Shaping a minibinder for a Helicobacter RNA-binding protein

The target is an RNA-binding protein from Helicobacter, possibly a single domain of it. The site spans a beta sheet and its edge, a neighbouring helix, nearby loops and the C-terminal tail.

Target sequence: MQSIYVGNLCLSASWQQVMDLFAQYGDVISIRIIKNRQKCYAFIEMEQHNAEYAIQSLNEFMFLGRTLRVGLAKKEKE

Starting binder, a 70-residue minibinder: SDEEVESILRRASPRTFDRVYAERFGPLPNVVRIGKGRIVAEVVLSDEQFEELMRELKRVVEEEEAREQQ

Predicted complex (target, then binder):
Amino acid sequence: MQSIYVGNLCLSASWQQVMDLFAQYGDVISIRIIKNRQKCYAFIEMEQHNAEYAIQSLNEFMFLGRTLRVGLAKKEKE
Amino acid sequence: SDEEVESILRRASPRTFDRVYAERFGPLPNVVRIGKGRIVAEVVLSDEQFEELMRELKRVVEEEEAREQQ
Repeated sequence: MQSIYVGNLCLSASWQQVMDLFAQYGDVISIRIIKNRQKCYAFIEMEQHNAEYAIQSLNEFMFLGRTLRVGLAKKEKE
Repeated sequence: SDEEVESILRRASPRTFDRVYAERFGPLPNVVRIGKGRIVAEVVLSDEQFEELMRELKRVVEEEEAREQQ
């Protein structure tokens, strides 16, 4: 299990749009969207191999008019 | 700053985030099931609540890192 952080996400992004984006790379275990009035971030959990592919593919990807920052978040310990 | 927020989020695990959030605000809001055992949560915070959450998350992350470095 690997957690992915997502930065620079558009405030109007829906969880369905985020799901559709990441599901291209494998099964999505969870999505956490965190936003205030100005900024939107997300955590995505996926199997480690799928997460690595998603990060490689989506970091710097233009999504909903913004360039995503996508990277590894801290790995869960048992 | 946006860089500081992302630094903190990268260093947190989802379990740590959920725990810190719960200590201040209660369980994650707006949970939607998207399949067997899978969840979505959407957390909308005021700027003040967001700053409080980040401050507490930073503290906990730093404590966890200190224990791991001994």

The binder's helices lie across the target's Tyr5, Ile34, Tyr41 and Phe43, while its second strand pairs with the target's edge strand from Ile31 to Lys35. Every structure and outcome here is a computed prediction, not a laboratory measurement. Each trial makes one change to the binder and is compared with the template, the best design so far.

Trial 1. Is Val40→Ile expected to keep, gain or lose binding?

Result: Likely to keep it. Both side chains rest against the target's Trp15 and Ile31, so the extra carbon finds no new partner. The template retains valine.

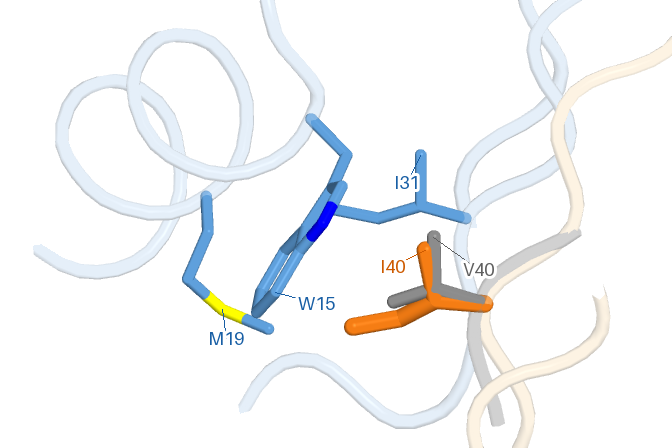
Val40→Ile beside target Trp15, Met19 and Ile31, with the old side chain gray, the new one orange and target residues blue. Each close-up shows one of several predicted models, with close polar atoms joined by dashes; the discussion ignores those that don't recur across predictions.

Trial 2. Does Ala12→Tyr tend to improve or spoil predicted binding?

Result: It tends to spoil it. This loop alanine only grazes the target's Phe43, Ala73 and Lys74. Tyrosine does pack against Phe43, but its bulk may be awkward for the loop. Alanine stays.

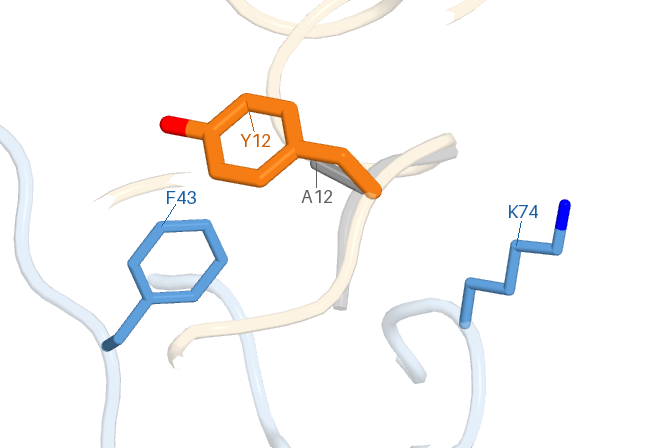
Ala12→Tyr with target Phe43 and Lys74.

Trial 3. Is the Leu9→Phe version predicted to bind better than the template?

Result: Yes, and it becomes the template. Leucine, in the first helix, contacts the target's Tyr41 and Phe43; phenylalanine also reaches Tyr5. A ring probably fills this aromatic patch more fully. Binder Arg10 gains a hydrogen bond to the target's Leu72 backbone, while binder Asp2 lets go of target Tyr41 and Arg69.

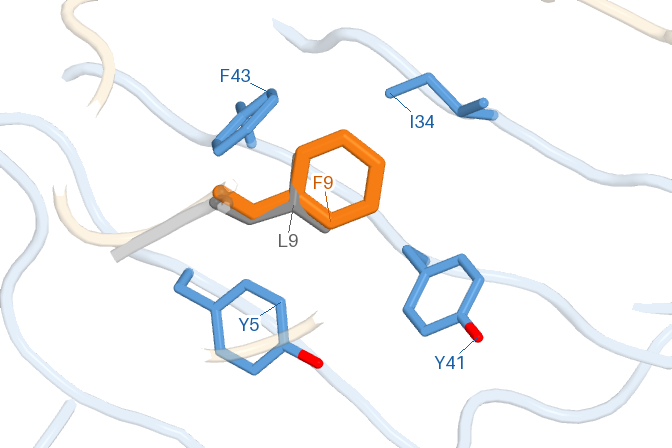
Leu9→Phe with target Tyr5, Ile34, Tyr41 and Phe43.

Trial 4. Should Glu64→Gly keep, gain or lose binding in the model?

Result: Likely to lose binding. The glutamate, in the third helix, merely brushes the target's Lys74, and glycine has no lasting contact. Binder Val44 also leaves target Lys35. Glycine's flexibility may weaken the helix. The change is dropped.

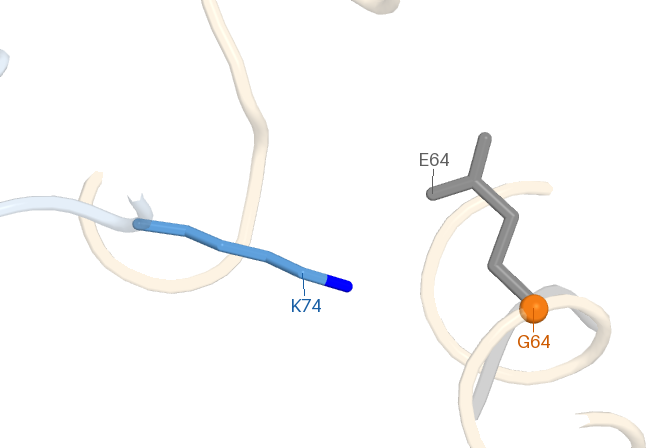
Glu64→Gly with target Lys74.

Trial 5. Does Glu6→Pro help or harm predicted binding?

Result: It harms it greatly, leaving no reliable bound arrangement. Glutamate lies against the target's Tyr5 and forms a salt bridge with Arg69. Proline lacks that charge and probably distorts the first helix too. Glutamate stays.

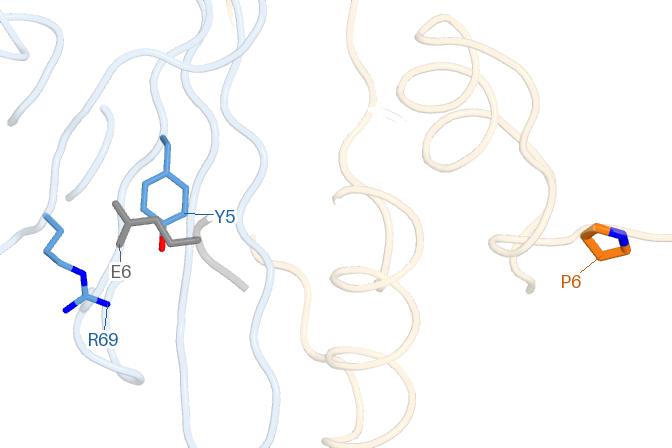
Glu6→Pro laid onto the template's pose, with target Tyr5 and Arg69.

Trial 6. Does Phe17→Asn make a better predicted binder?

Result: No, a far poorer one, and it is discarded. From the second helix, phenylalanine covers the target's Ile34 and Phe43. Small, polar asparagine hardly reaches Phe43, and binder Pro14 loses contact with target Glu45. This hydrophobic surface seems to need a large nonpolar partner.

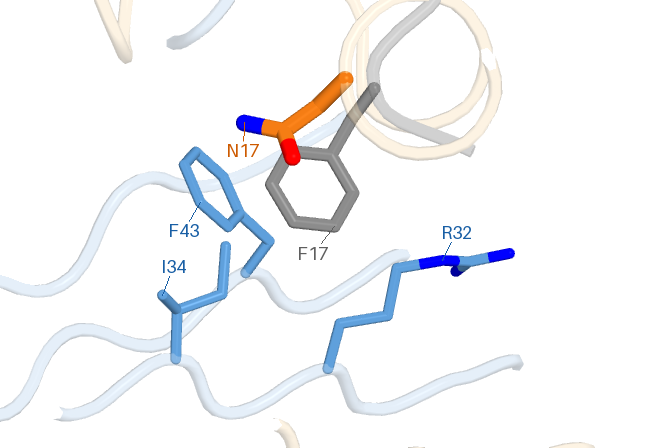
Phe17→Asn with target Arg32, Ile34 and Phe43.

Trial 7. With Leu28→Lys, is binding expected to hold, rise or fall?

Result: Likely to fall. The loop leucine only skims the target's Arg32, and lysine puts a like charge near it, which may repel. Binder Arg10 and Val40 also lose their contacts with target Leu72 and Ile31, respectively. Leucine stays.

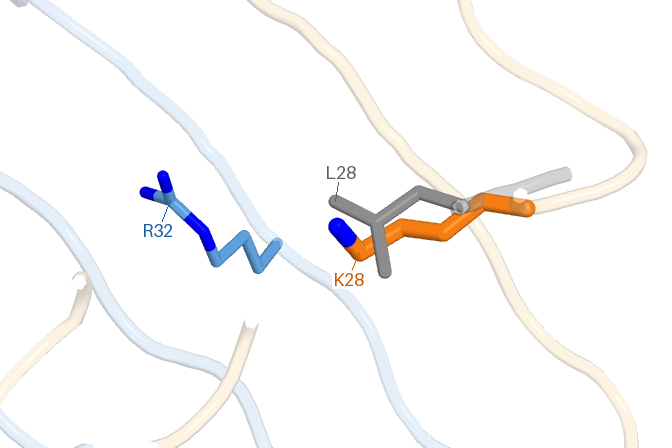
Leu28→Lys with target Arg32.

Trial 8. Does Ile39→Phe tend to improve or spoil modelled binding?

Result: It tends to improve it, and joins the template. Isoleucine, in the second strand, offers only backbone pairing with the target's Ile31. Phenylalanine extends the pairing to Ile29 and lays its ring on Ser30 and Arg32, whose flat, charged end suits an aromatic neighbour. These gains apparently outweigh the lost salt bridge between binder Arg38 and target Asp27.

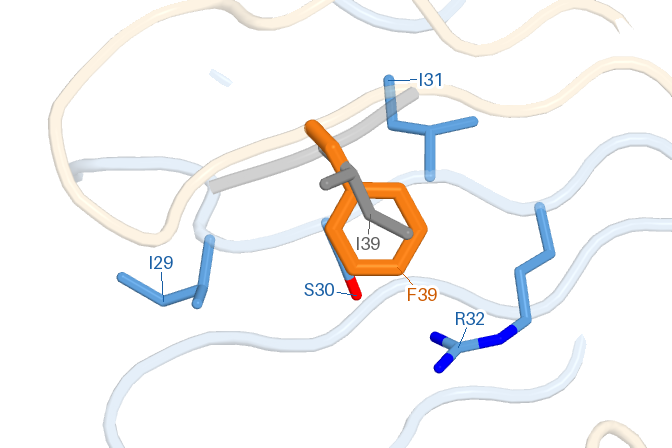
Ile39→Phe with target Ile29, Ser30, Ile31 and Arg32.

Trial 9. Is the Val43→Ile version expected to outperform the template?

Result: Yes, and it is carried forward. Both residues pair through their backbone with the target's Ile33 and Lys35 and pack against Ile34, which isoleucine may fit more snugly. Elsewhere, binder Arg10 gains contacts with target Gly71 and Leu72, and binder Pro14 with target Glu76, while binder Asp2 loses target Tyr41 and Arg69.

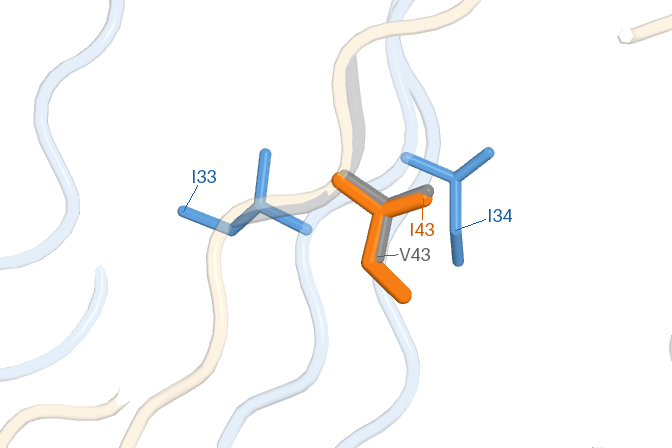
Val43→Ile with target Ile33 and Ile34.

Trial 10. On the present template, is Val40→Ile expected to keep, gain or lose binding?

Result: Likely to lose it heavily, with no trustworthy pose. Valine still sits on the target's Trp15 and Ile31, and the contacts do not explain why a once neutral change is now costly. Perhaps Phe9, Phe39 and Ile43 leave the binder less room to adjust. Valine stays.

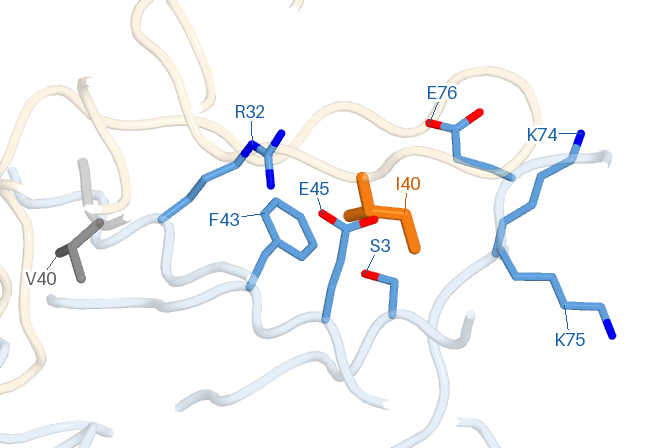
Val40→Ile laid onto the template's pose, with target Ser3, Arg32, Phe43, Glu45, Lys74, Lys75 and Glu76.

Trial 11. Does Phe39→Ile improve or spoil predicted binding?

Result: It tends to spoil it. Isoleucine preserves the backbone pairing with the target's Ile29 and Ile31 but gives up the packing on Ser30 and Arg32. That points to the ring itself as the source of the advantage, and phenylalanine remains.

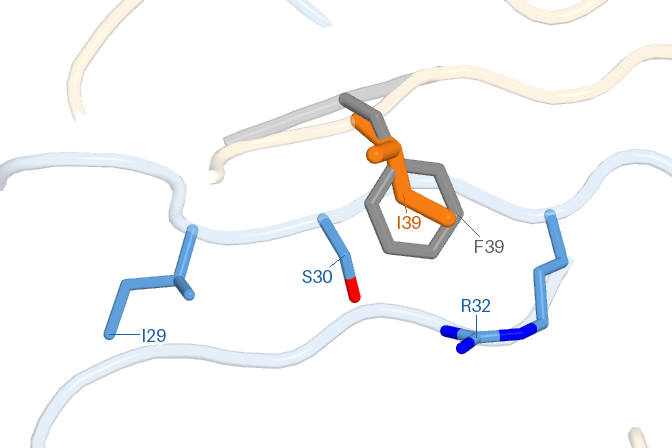
Phe39→Ile with target Ile29, Ser30 and Arg32.

Trial 12. Is Leu45→Ile a better binder in the model?

Result: No, the two are on par. Each hydrogen-bonds to the target's Lys35 through the backbone, and the side chains are similarly sized and nonpolar. Binder Ser13 newly meets target Lys74, without evident benefit. The template keeps leucine.

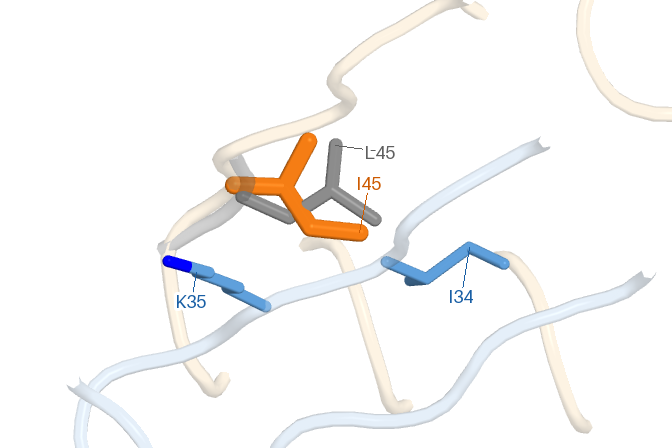
Leu45→Ile with target Ile34 and Lys35.

Trial 13. Is Arg10→Trp likely to keep, gain or lose predicted binding?

Result: Likely to lose a great deal; the binder cannot be placed with confidence. Arginine runs along the target's Tyr5, Gly71 and Ala73, hydrogen-bonds to the Leu72 backbone, and pairs its own backbone with Lys74. A broad, rigid ring probably cannot follow that path. Arginine stays.

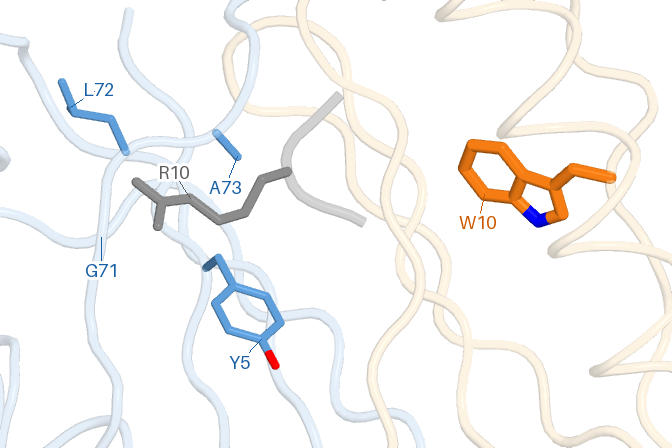
Arg10→Trp laid onto the template's pose, with target Tyr5, Gly71, Leu72 and Ala73.

Trial 14. Does Leu28→Phe tend to help or harm modelled binding?

Result: It harms it severely, yielding no dependable complex, and is dropped. Leucine's faint contact with the target's Arg32 does not explain this. Since both lysine and phenylalanine cost something here, leucine may matter chiefly for the binder's own shape.

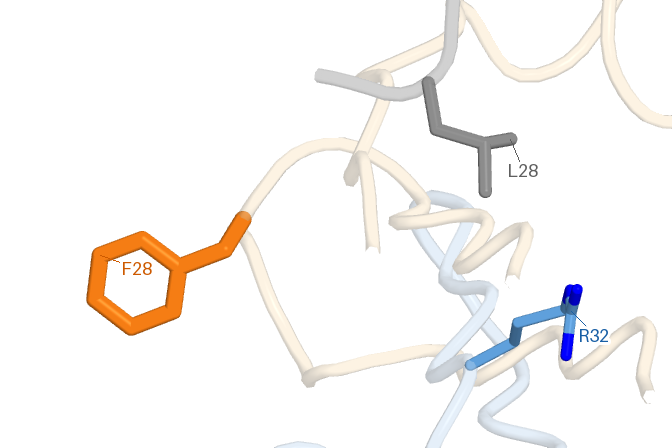
Leu28→Phe laid onto the template's pose, with target Arg32.

Trial 15. Is the Arg38→Met version predicted to beat the template?

Result: No, it is much poorer, with no settled pose. Arginine, in the second strand, leans on the target's Ile29. Its earlier salt bridge with target Asp27 is already gone, so the contacts leave the drop unexplained, though longer-range attraction may contribute. Arginine stays.

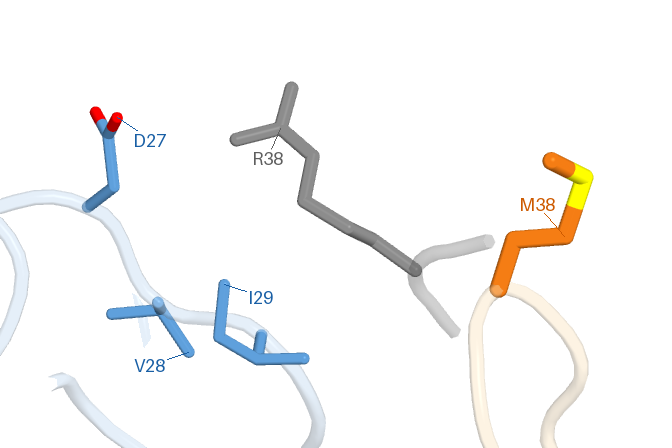
Arg38→Met laid onto the template's pose, with target Asp27, Val28 and Ile29.

Trial 16. Should Leu45→Asn keep, gain or lose binding in the model?

Result: Likely to lose much of it. The backbone bond to the target's Lys35 survives, but binder Arg10 slips from target Gly71 and Leu72 as binder Asp2 returns to target Tyr41 and Arg69. Because isoleucine is tolerated, a nonpolar side chain here may steady the binder's fold. Leucine stays.

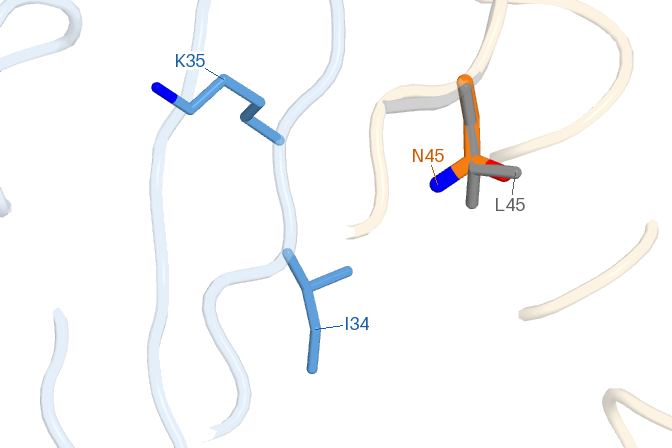
Leu45→Asn with target Ile34 and Lys35.

Trial 17. Does Glu6→Arg improve or spoil predicted binding?

Result: It tends to spoil it. Arginine still touches the target's Tyr5, but the salt bridge with Arg69 becomes a meeting of like charges, probably an unfavorable one. Binder Phe9 also loses target Tyr5, and binder Arg10 loses target Gly71 and Leu72. The template is unchanged.

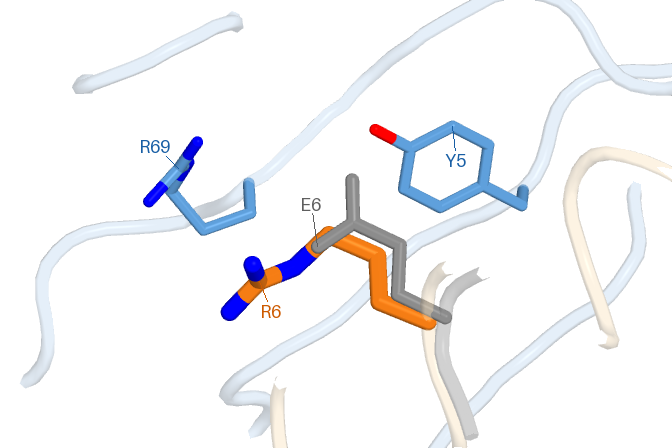
Glu6→Arg with target Tyr5 and Arg69.

Trial 18. Does Arg11→Glu give a better predicted binder?

Result: No, a poorer one, and it is set aside. Either residue only brushes the target's Lys74, so the opposite charge earns no salt bridge. The cost may be indirect: binder Arg15 loses its salt bridge with target Glu76, and binder Arg10 leaves target Gly71 and Leu72.

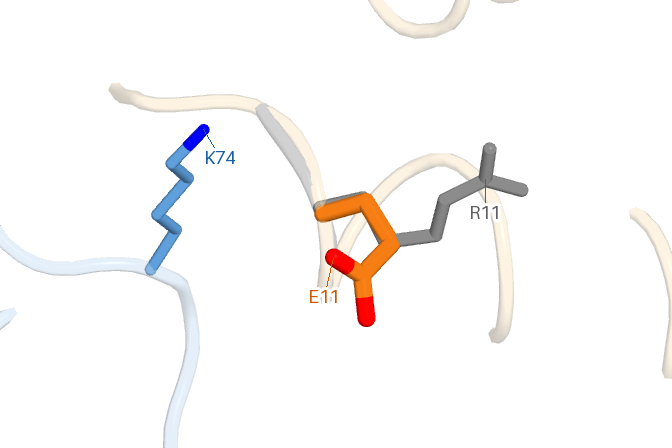
Arg11→Glu with target Lys74.

Trial 19. Is Glu6→Asn expected to keep, gain or lose binding?

Result: Likely to lose binding. Asparagine holds on to the target's Tyr5 but forms no salt bridge with Arg69, and binder Arg10 again leaves target Gly71 and Leu72. Proline, arginine and asparagine all remove the negative charge, suggesting that it matters here. Glutamate stays.

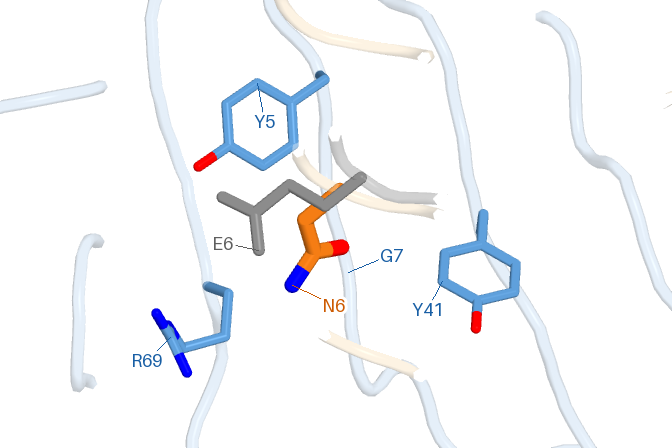
Glu6→Asn with target Tyr5, Gly7, Tyr41 and Arg69.

The best design overall carries Leu9→Phe + Ile39→Phe + Val43→Ile. It has a confidently modelled interface and is predicted to bind far better than the starting design.

Final binder: SDEEVESIFRRASPRTFDRVYAERFGPLPNVVRIGKGRFVAEIVLSDEQFEELMRELKRVVEEEEAREQQ

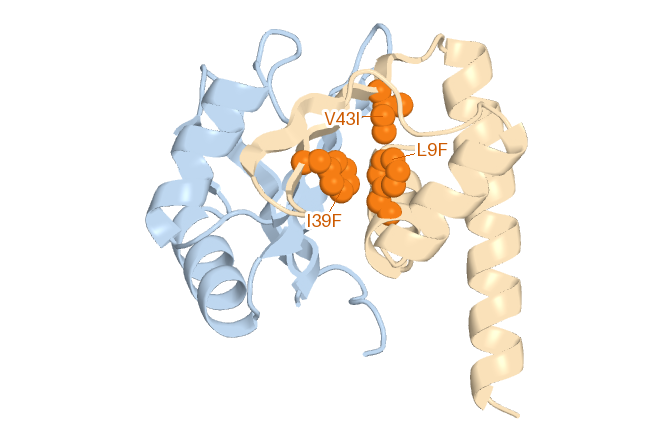
The whole final complex, with the target pale blue, the binder pale orange and side chains that differ from the start as orange spheres.

Against this target, the predictions favor phenylalanine at binder positions 9 and 17, covering the target's Tyr5, Ile34, Tyr41 and Phe43. Along the paired strand, they favor an aromatic ring at binder position 39 over target Ser30 and Arg32, valine at 40 against target Trp15 and Ile31, isoleucine at 43 against target Ile34, and leucine or isoleucine at 45. Among charged binder residues, they favor Glu6 facing target Arg69, Arg10 reaching toward the target's tail and, for less clear reasons, Arg11 and Arg38.

The predictions argue against proline or glycine at the helical positions tried, asparagine in place of the binder's hydrophobic residues, and positive charges beside target Arg32 or Arg69. They also disfavor bulky rings at binder positions 10, 12 and 28: added size appears to pay only where it fits the target's surface and the binder can accommodate it.